The target is the bacterial small ribosomal subunit protein uS17: MSTSDTTPKEGKKRQLSGSVVRKSGAKTVCVEIVRAVSHPLYGKRMNRTARYLAHDESDAIAVGDTVLIEESRPLSKKKRWIVIKAI

The starting binder is a nanobody, numbered sequentially along its chain: QVQLQESGGGLVQAGGSLRLSCAASGRTVSDLSIGWFRQAPGKEREFVAAIFWRDGETYDADSVKGRFAISRDNAKNTVYLQMNSLKPEDTAVYYCAAVVRGYLSRRDRAYAYWGQGTQVTVSS

In silico complex, binder last:
Amino acid sequence: MSTSDTTPKEGKKRQLSGSVVRKSGAKTVCVEIVRAVSHPLYGKRMNRTARYLAHDESDAIAVGDTVLIEESRPLSKKKRWIVIKAI
Amino acid sequence: QVQLQESGGGLVQAGGSLRLSCAASGRTVSDLSIGWFRQAPGKEREFVAAIFWRDGETYDADSVKGRFAISRDNAKNTVYLQMNSLKPEDTAVYYCAAVVRGYLSRRDRAYAYWGQGTQVTVSS
């Protein structure tokens, strides 16, 4: 029986930066993330967008704000991100 | 449950420097995101700078960038605002504000606890 002693790596939570596109109820914002990716066959750059629900602990964020969100344990069925910066 | 006490304000000539202190009690400063705000007579309260509780990352308003610096000293449970190259338009009452483990924000409504303020007056 072989085992590897695996320790958690520091900083494995993902952080994404994007714009708030709507308020989704109390203490929840919908954040749009735009990422540039390379086409796997041709190598040219393409933009991909994704939207995530993120927890807004202070409920102080407005639509259009730029935020940094960090991956977390599920806070609800669809909310797996928290806001850590709203500047 | 958090109490904040500002100090270090006063009268200073243009081009001078001043260091404000925000002493926290009730919680360790490493649990607090802390911001500095200022309000001049007849004006709305304005964001100055903030520091994030978790890692001490800072953000400065464009109007003070390069002149002011926020920092903290966990051993003294205190956050500082170093103000250099002061101008008469920096004249205001300066407030520190805190939120327990909140995000780094320029918005005053993100902060739950407020100090009573310290006056800074910059003469020409």

All structures here, and all verdicts on whether binding rises, falls or holds, are computed rather than measured.

What happens with Arg54→Ser, in the binder's CDR2, where arginine forms a salt bridge with the target's Glu70? The variant is a far poorer predicted binder, with no reliable placement on the target. Serine is short and uncharged, so losing the bridge is the likely cause.

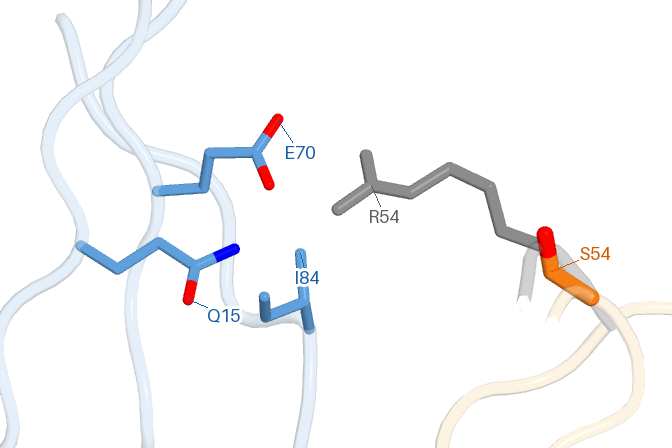
Arg54→Ser near the target's Gln15, Glu70 and Ile84, with the old side chain gray, the new one orange and target residues blue. Dashes in these pictures mark polar contacts in a single prediction; a bond that most other predictions lack is treated as absent in the text.

Can Arg54→Lys, which keeps the positive charge, serve the target's Glu70? It is predicted to be strongly deleterious, again leaving the binding mode uncertain. Charge alone seems insufficient; arginine's reach and flat, hydrogen-bonding tip may both matter.

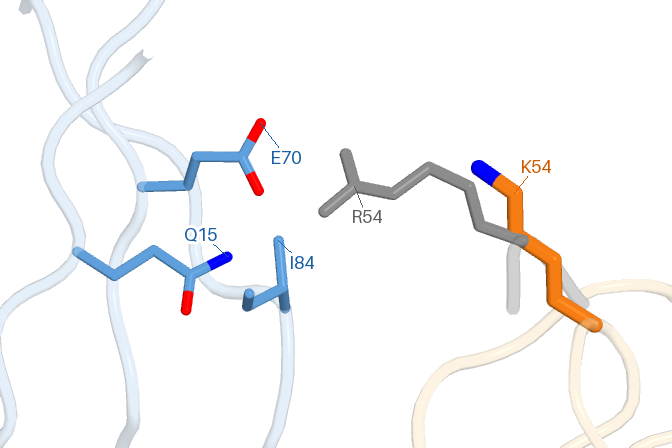
Arg54→Lys near the target's Gln15, Glu70 and Ile84.

In CDR3, the binder's Arg106 rests against the target's Ile87. How does Arg106→Phe fare? Predicted binding falls steeply, and no convincing complex emerges. Despite its greasy neighbour, this position may need a polar group.

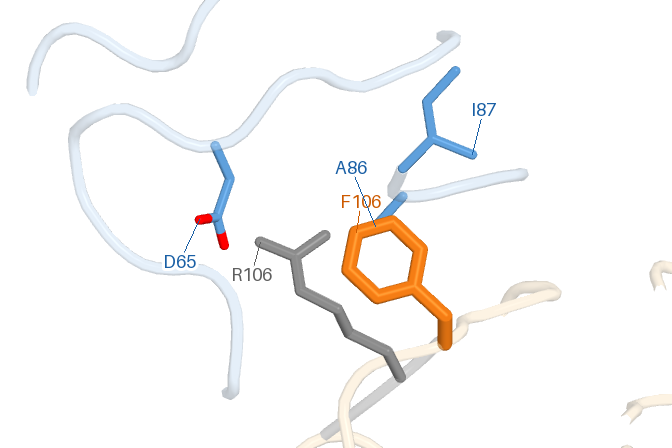
Arg106→Phe beside the target's Asp65, Ala86 and Ile87.

What about Tyr59→Trp with Tyr103→Phe? The binder's Tyr59, in CDR2, leans on the target's Ile87. Its Tyr103, in CDR3, nestles among the target's Asp56, Ser58, Ile61, Val83, Ile84 and Ala86, hydrogen-bonding to Asp56 and the Ala60 backbone. The pair gives a much poorer predicted binder with no settled placement. Added bulk at 59 or the missing hydroxyl at 103 could be responsible.

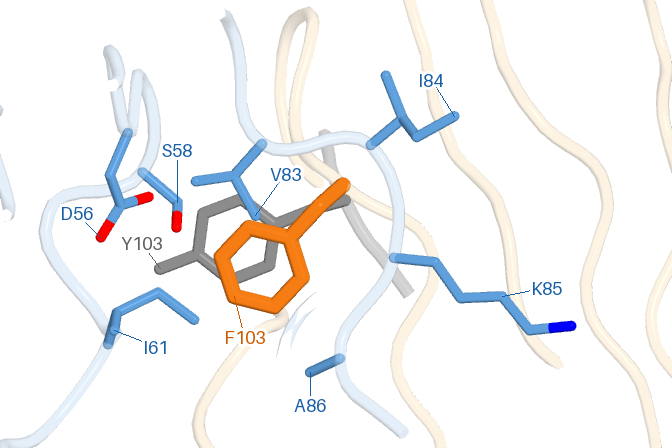
Tyr103→Phe among the target's Asp56, Ser58, Ile61, Val83 and Ile84.

The binder's Ser105 grazes the target's Ala86 and Ile87, and its Ala110 makes a backbone hydrogen bond with the target's Ser58. What do Ser105→Phe and Ala110→Val do in this CDR3 stretch? They are predicted to be deleterious, and the new contacts cannot be trusted. Crowding by the ring is plausible, though the effects are not separated.

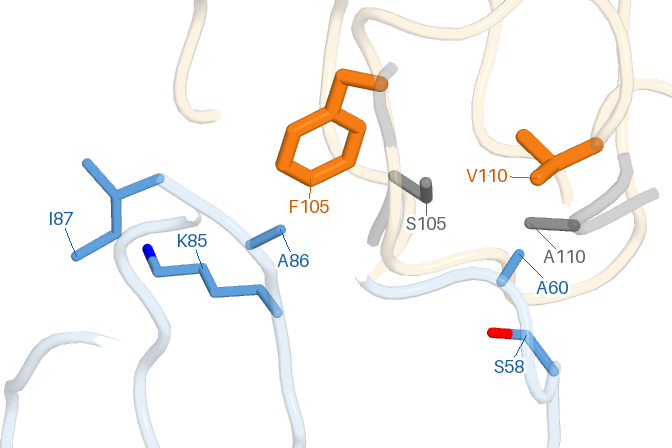
Ser105→Phe and Ala110→Val near the target's Ser58, Ala60, Ala86 and Ile87.

How do Phe52→Met and Leu104→Tyr behave? The binder's Phe52, in CDR2, touches the target's Ile84, while its Leu104, in CDR3, lies against Lys85 and pairs backbone to backbone with Ile84 and Ala86. Predicted binding is far weaker, with no dependable arrangement. Either replacement might upset the fit along this target strand.

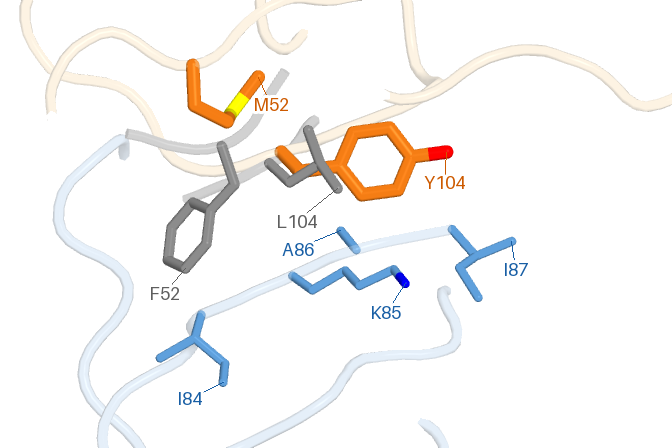
Phe52→Met and Leu104→Tyr along the target's Ile84, Lys85, Ala86 and Ile87.

What does Arg106→His do where arginine meets the target's Ile87? It yields a better predicted binder, which becomes the parent sequence. Histidine keeps the Ile87 contact and adds a hydrogen bond to the target's Ala86 backbone. A compact ring with polar nitrogens probably suits this spot, offering a bond that phenylalanine's ring cannot.

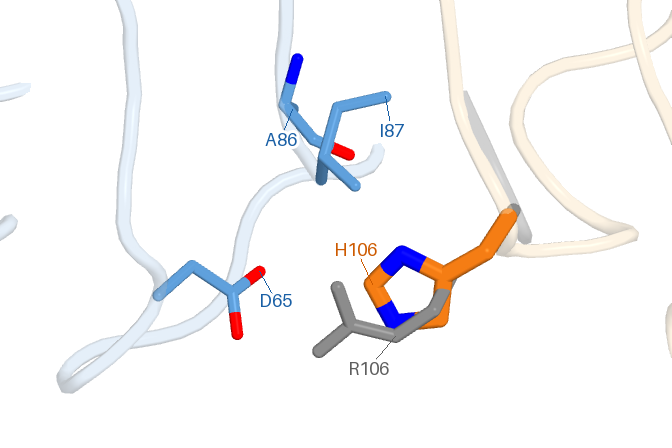
Arg106→His beside the target's Asp65, Ala86 and Ile87.

The binder's Ser33, in CDR1, has no lasting target contact, while its Glu57, in CDR2, forms a salt bridge with the target's Lys85. What follows from Ser33→Asn with Glu57→Ser? The step is predicted to be beneficial, and both replacements join the parent sequence. Asn33 makes no steady contact, and Ser57 hydrogen-bonds to Lys85. The binder's Phe52 now meets Lys85, and its Tyr103 reaches the target's Glu57. The binder's Arg109 shifts its hydrogen bond from the target's Ala60 backbone to that of Asp59, and Ala110 loses its bond to Ser58. A shorter residue at 57 may let the interface resettle, but neither replacement is tested alone.

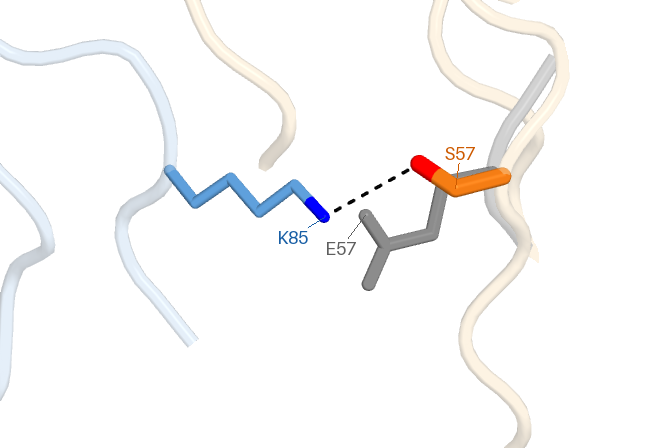
The binder's Glu57→Ser beside the target's Lys85.

The binder's Val99, in CDR3, brushes the target's Ser58, and its His106 engages Ala86 and Ile87. What comes of Val99→Gly with His106→Arg? This is a far poorer predicted binder. Gly99 has no steady contact, while Arg106 touches Ile87 and hydrogen-bonds to the Ala86 and Ile87 backbones. The binder's Tyr103 loses the target's Glu57, and its Arg109 returns from Asp59 to Ala60. These contacts hardly explain so large a drop; glycine may loosen the loop.

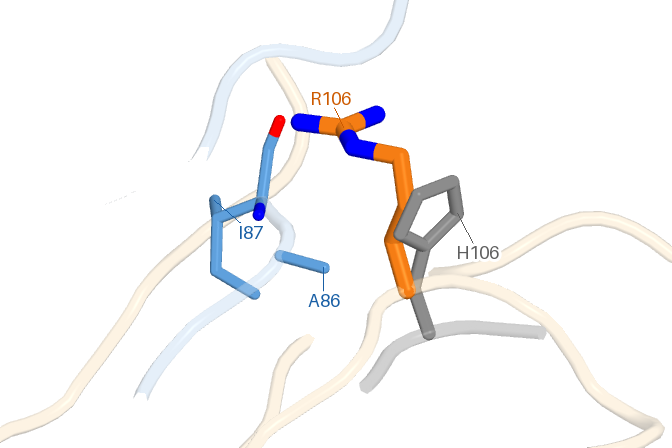
His106→Arg beside the target's Ala86 and Ile87.

And Val99→Lys alone, in place of that light touch on the target's Ser58? It is predicted to be highly deleterious, and no clear docking remains. Valine may chiefly support the shape of CDR3, a role neither lysine nor glycine would easily fill.

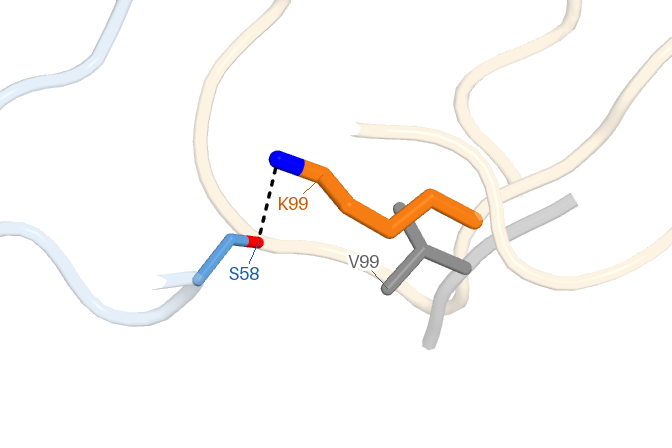
Val99→Lys near the target's Ser58.

How about His106→Tyr with Ala110→Ser, given the histidine's hold on the target's Ala86 and Ile87 and the alanine's faint contact with Ser58 and Ala60? Predicted binding drops sharply, leaving the placement unresolved. Tyrosine may be too large for the histidine's site, although serine could share the blame.

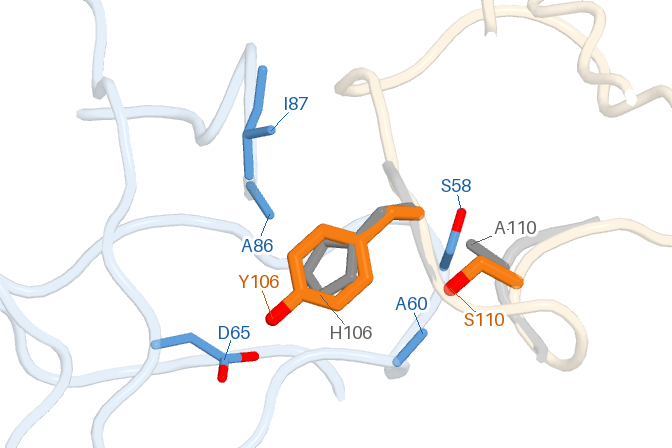
His106→Tyr and Ala110→Ser, laid onto the earlier design's pose, near the target's Ser58, Ala60, Ala86 and Ile87.

The binder's Phe52 sits against the target's Lys85, and its His106 bonds to the Ala86 backbone. What is the effect of Phe52→Tyr with His106→Leu? The result is a much poorer predicted binder, without a credible complex. Leucine's side chain cannot hydrogen-bond, and the added hydroxyl at 52 may also fit badly.

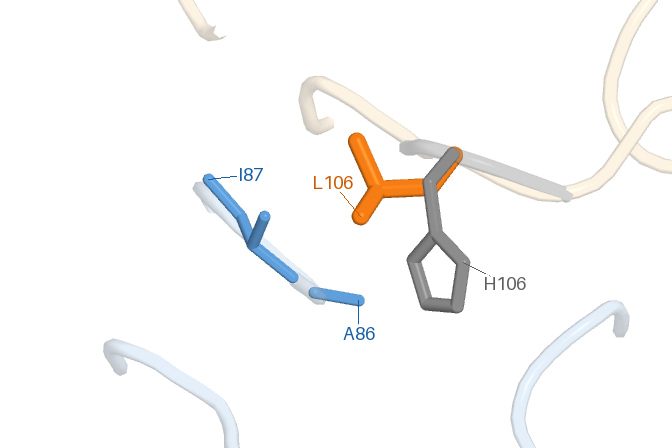
His106→Leu, laid onto the earlier design's pose, beside the target's Ala86 and Ile87.

What if Ile34→Val, at a CDR1 position with no regular target contact, accompanies His106→Arg, beside the target's Ala86 and Ile87? The combination is predicted to be deleterious. Val34 still has no such contact, and Arg106 touches Ile87 and pairs backbone to backbone with Ala86. The outcome fits the earlier preference for histidine, though valine may contribute.

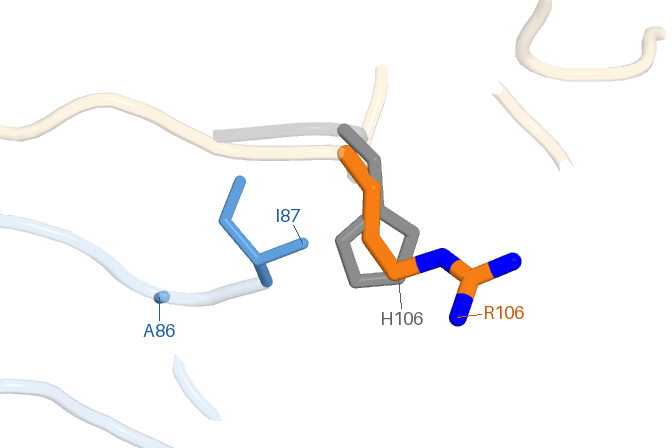
His106→Arg next to the target's Ala86 and Ile87.

The binder's Tyr59 lies on the target's Ile87, and its Gly102, in CDR3, skims the target's Glu57. Where do Tyr59→Glu and Gly102→Tyr lead? They give a far poorer predicted binder whose position is uncertain. Glutamate is an unlikely partner for isoleucine, and a ring may not fit where glycine sits.

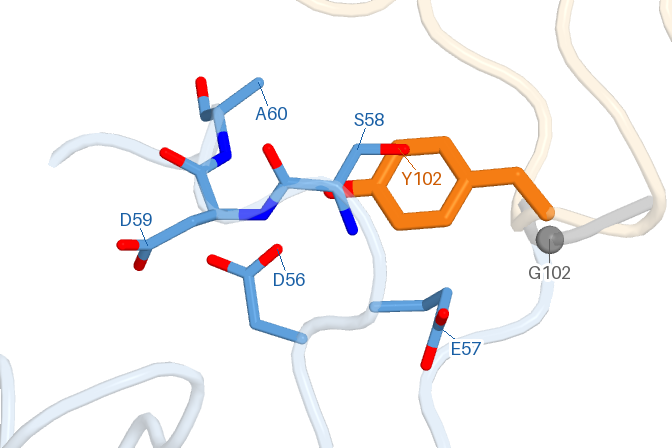
Gly102→Tyr, laid onto the earlier design's pose, near the target's Asp56, Glu57, Ser58, Asp59 and Ala60.

What of Phe52→Leu with Ser105→Val, where the old residues respectively press on the target's Lys85 and graze its Ala86? Predicted binding suffers heavily, and no placement is reliable. Losing the flat ring at 52 could matter, as could a branched, nonpolar group at 105.

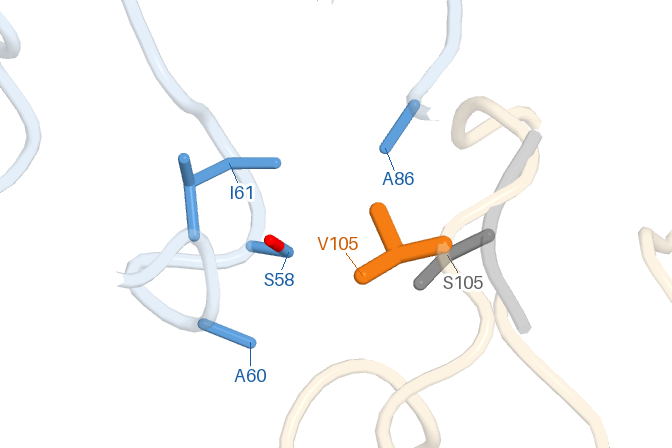
Ser105→Val near the target's Ser58, Ala60, Ile61 and Ala86.

In CDR3, the binder's Asp108 has no persistent target contact, and its Ala110 only brushes the target's Ser58 and Ala60. How do Asp108→Glu and Ala110→Val fare? They make a better predicted binder, and both enter the parent sequence. Glu108 still has no steady partner, while Val110 settles against Ser58. Valine may fill a small gap, though the credit cannot be divided. Its earlier setback may therefore have come from Ser105→Phe or from the different parent sequence.

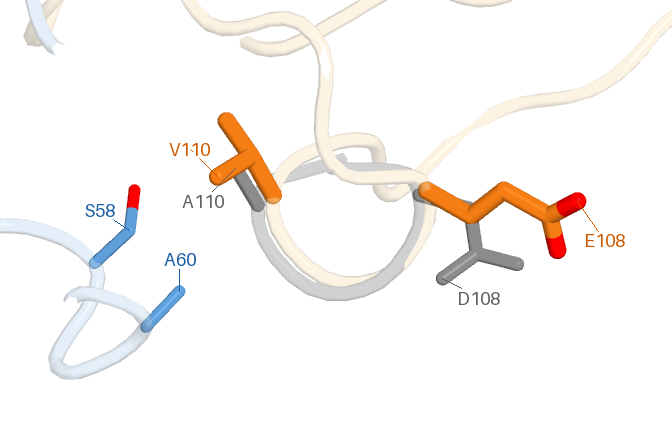
Asp108→Glu and Ala110→Val near the target's Ser58 and Ala60.

What does Tyr103→Phe do alone, given that the tyrosine fills its niche and hydrogen-bonds to the target's Asp56 and Ala60 backbone? It is predicted to be severely deleterious. The ring keeps most of its neighbours, but the hydrogen bonds and the contact with the target's Glu57 disappear, and the binder's Val110 loses Ser58. The hydroxyl appears to anchor the loop in a way that nonpolar contact cannot.

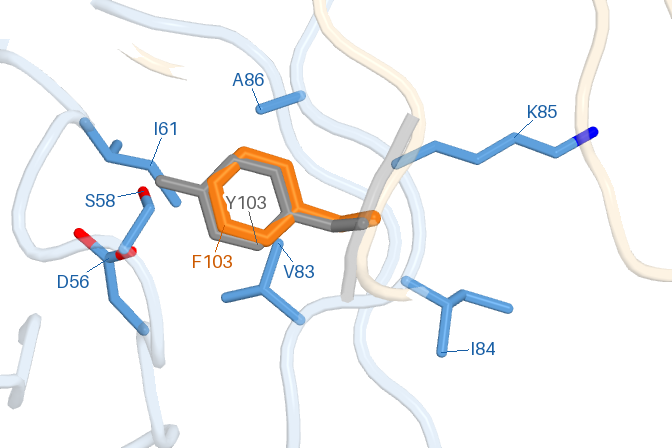
Tyr103→Phe among the target's Asp56, Ser58, Ile61, Val83, Ile84 and Ala86.

The binder's Tyr59 rests on the target's Ile87, and its Ser105 lightly meets Ala86 and Ile87. What happens with Tyr59→Asn and Ser105→Asp? The variant is a much poorer predicted binder, with no trustworthy binding mode. Asparagine offers isoleucine little nonpolar surface, and aspartate may put charge into a tight space; either could be the cause.

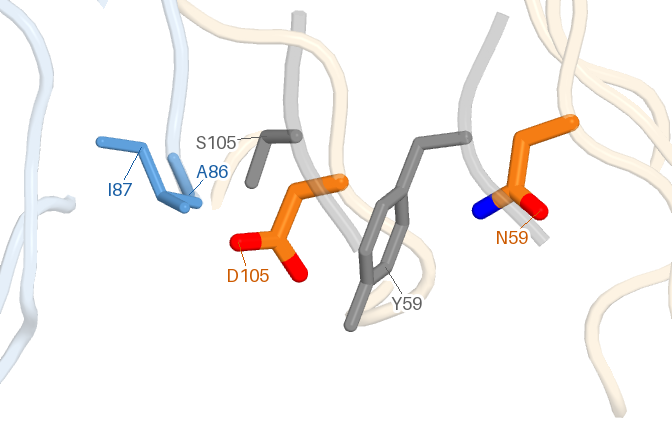
Tyr59→Asn and Ser105→Asp near the target's Ala86 and Ile87.

The best design carries Ser33→Asn, Glu57→Ser, Arg106→His, Asp108→Glu and Ala110→Val. It is a far better predicted binder than the start, with a moderately confident modelled interface: QVQLQESGGGLVQAGGSLRLSCAASGRTVSDLNIGWFRQAPGKEREFVAAIFWRDGSTYDADSVKGRFAISRDNAKNTVYLQMNSLKPEDTAVYYCAAVVRGYLSHRERVYAYWGQGTQVTVSS

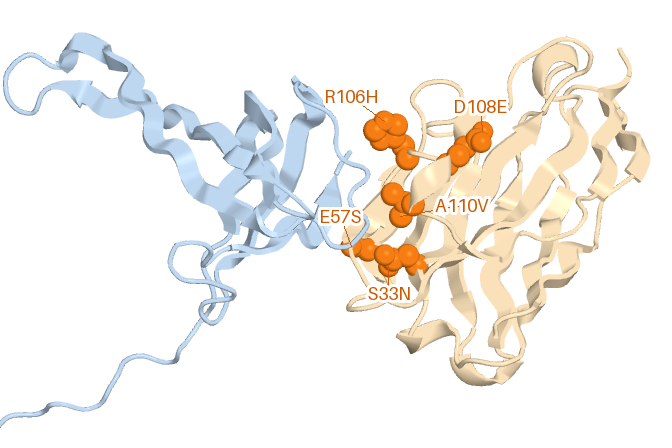
The whole final complex, with the target pale blue, the binder pale orange and side chains that differ from the start as orange spheres.

For this target, the predictions favor a CDR3 that pairs its backbone with the target's Ile84 and Ala86 through Leu104, and sets Tyr103 into the neighbouring niche with its hydroxyl bonded to Asp56 and Ala60. They favor arginine at binder position 54 for the target's Glu70, and a compact, polar histidine at 106 for Ala86 and Ile87. The binder's Arg107 bridges to the target's Asp65 and its Arg109 meets Asp59 and Ala60, though neither is varied.

With less certainty, because these positions change only in pairs, the predictions favor the binder's Phe52 and Ser57 at the target's Lys85, Tyr59 at Ile87, Val110 at Ser58, and small residues at 102 and 105. They argue against removing the Tyr103 hydroxyl, substituting serine or lysine for Arg54, putting phenylalanine at 106, or treating a lightly touching residue such as Val99 as free to change.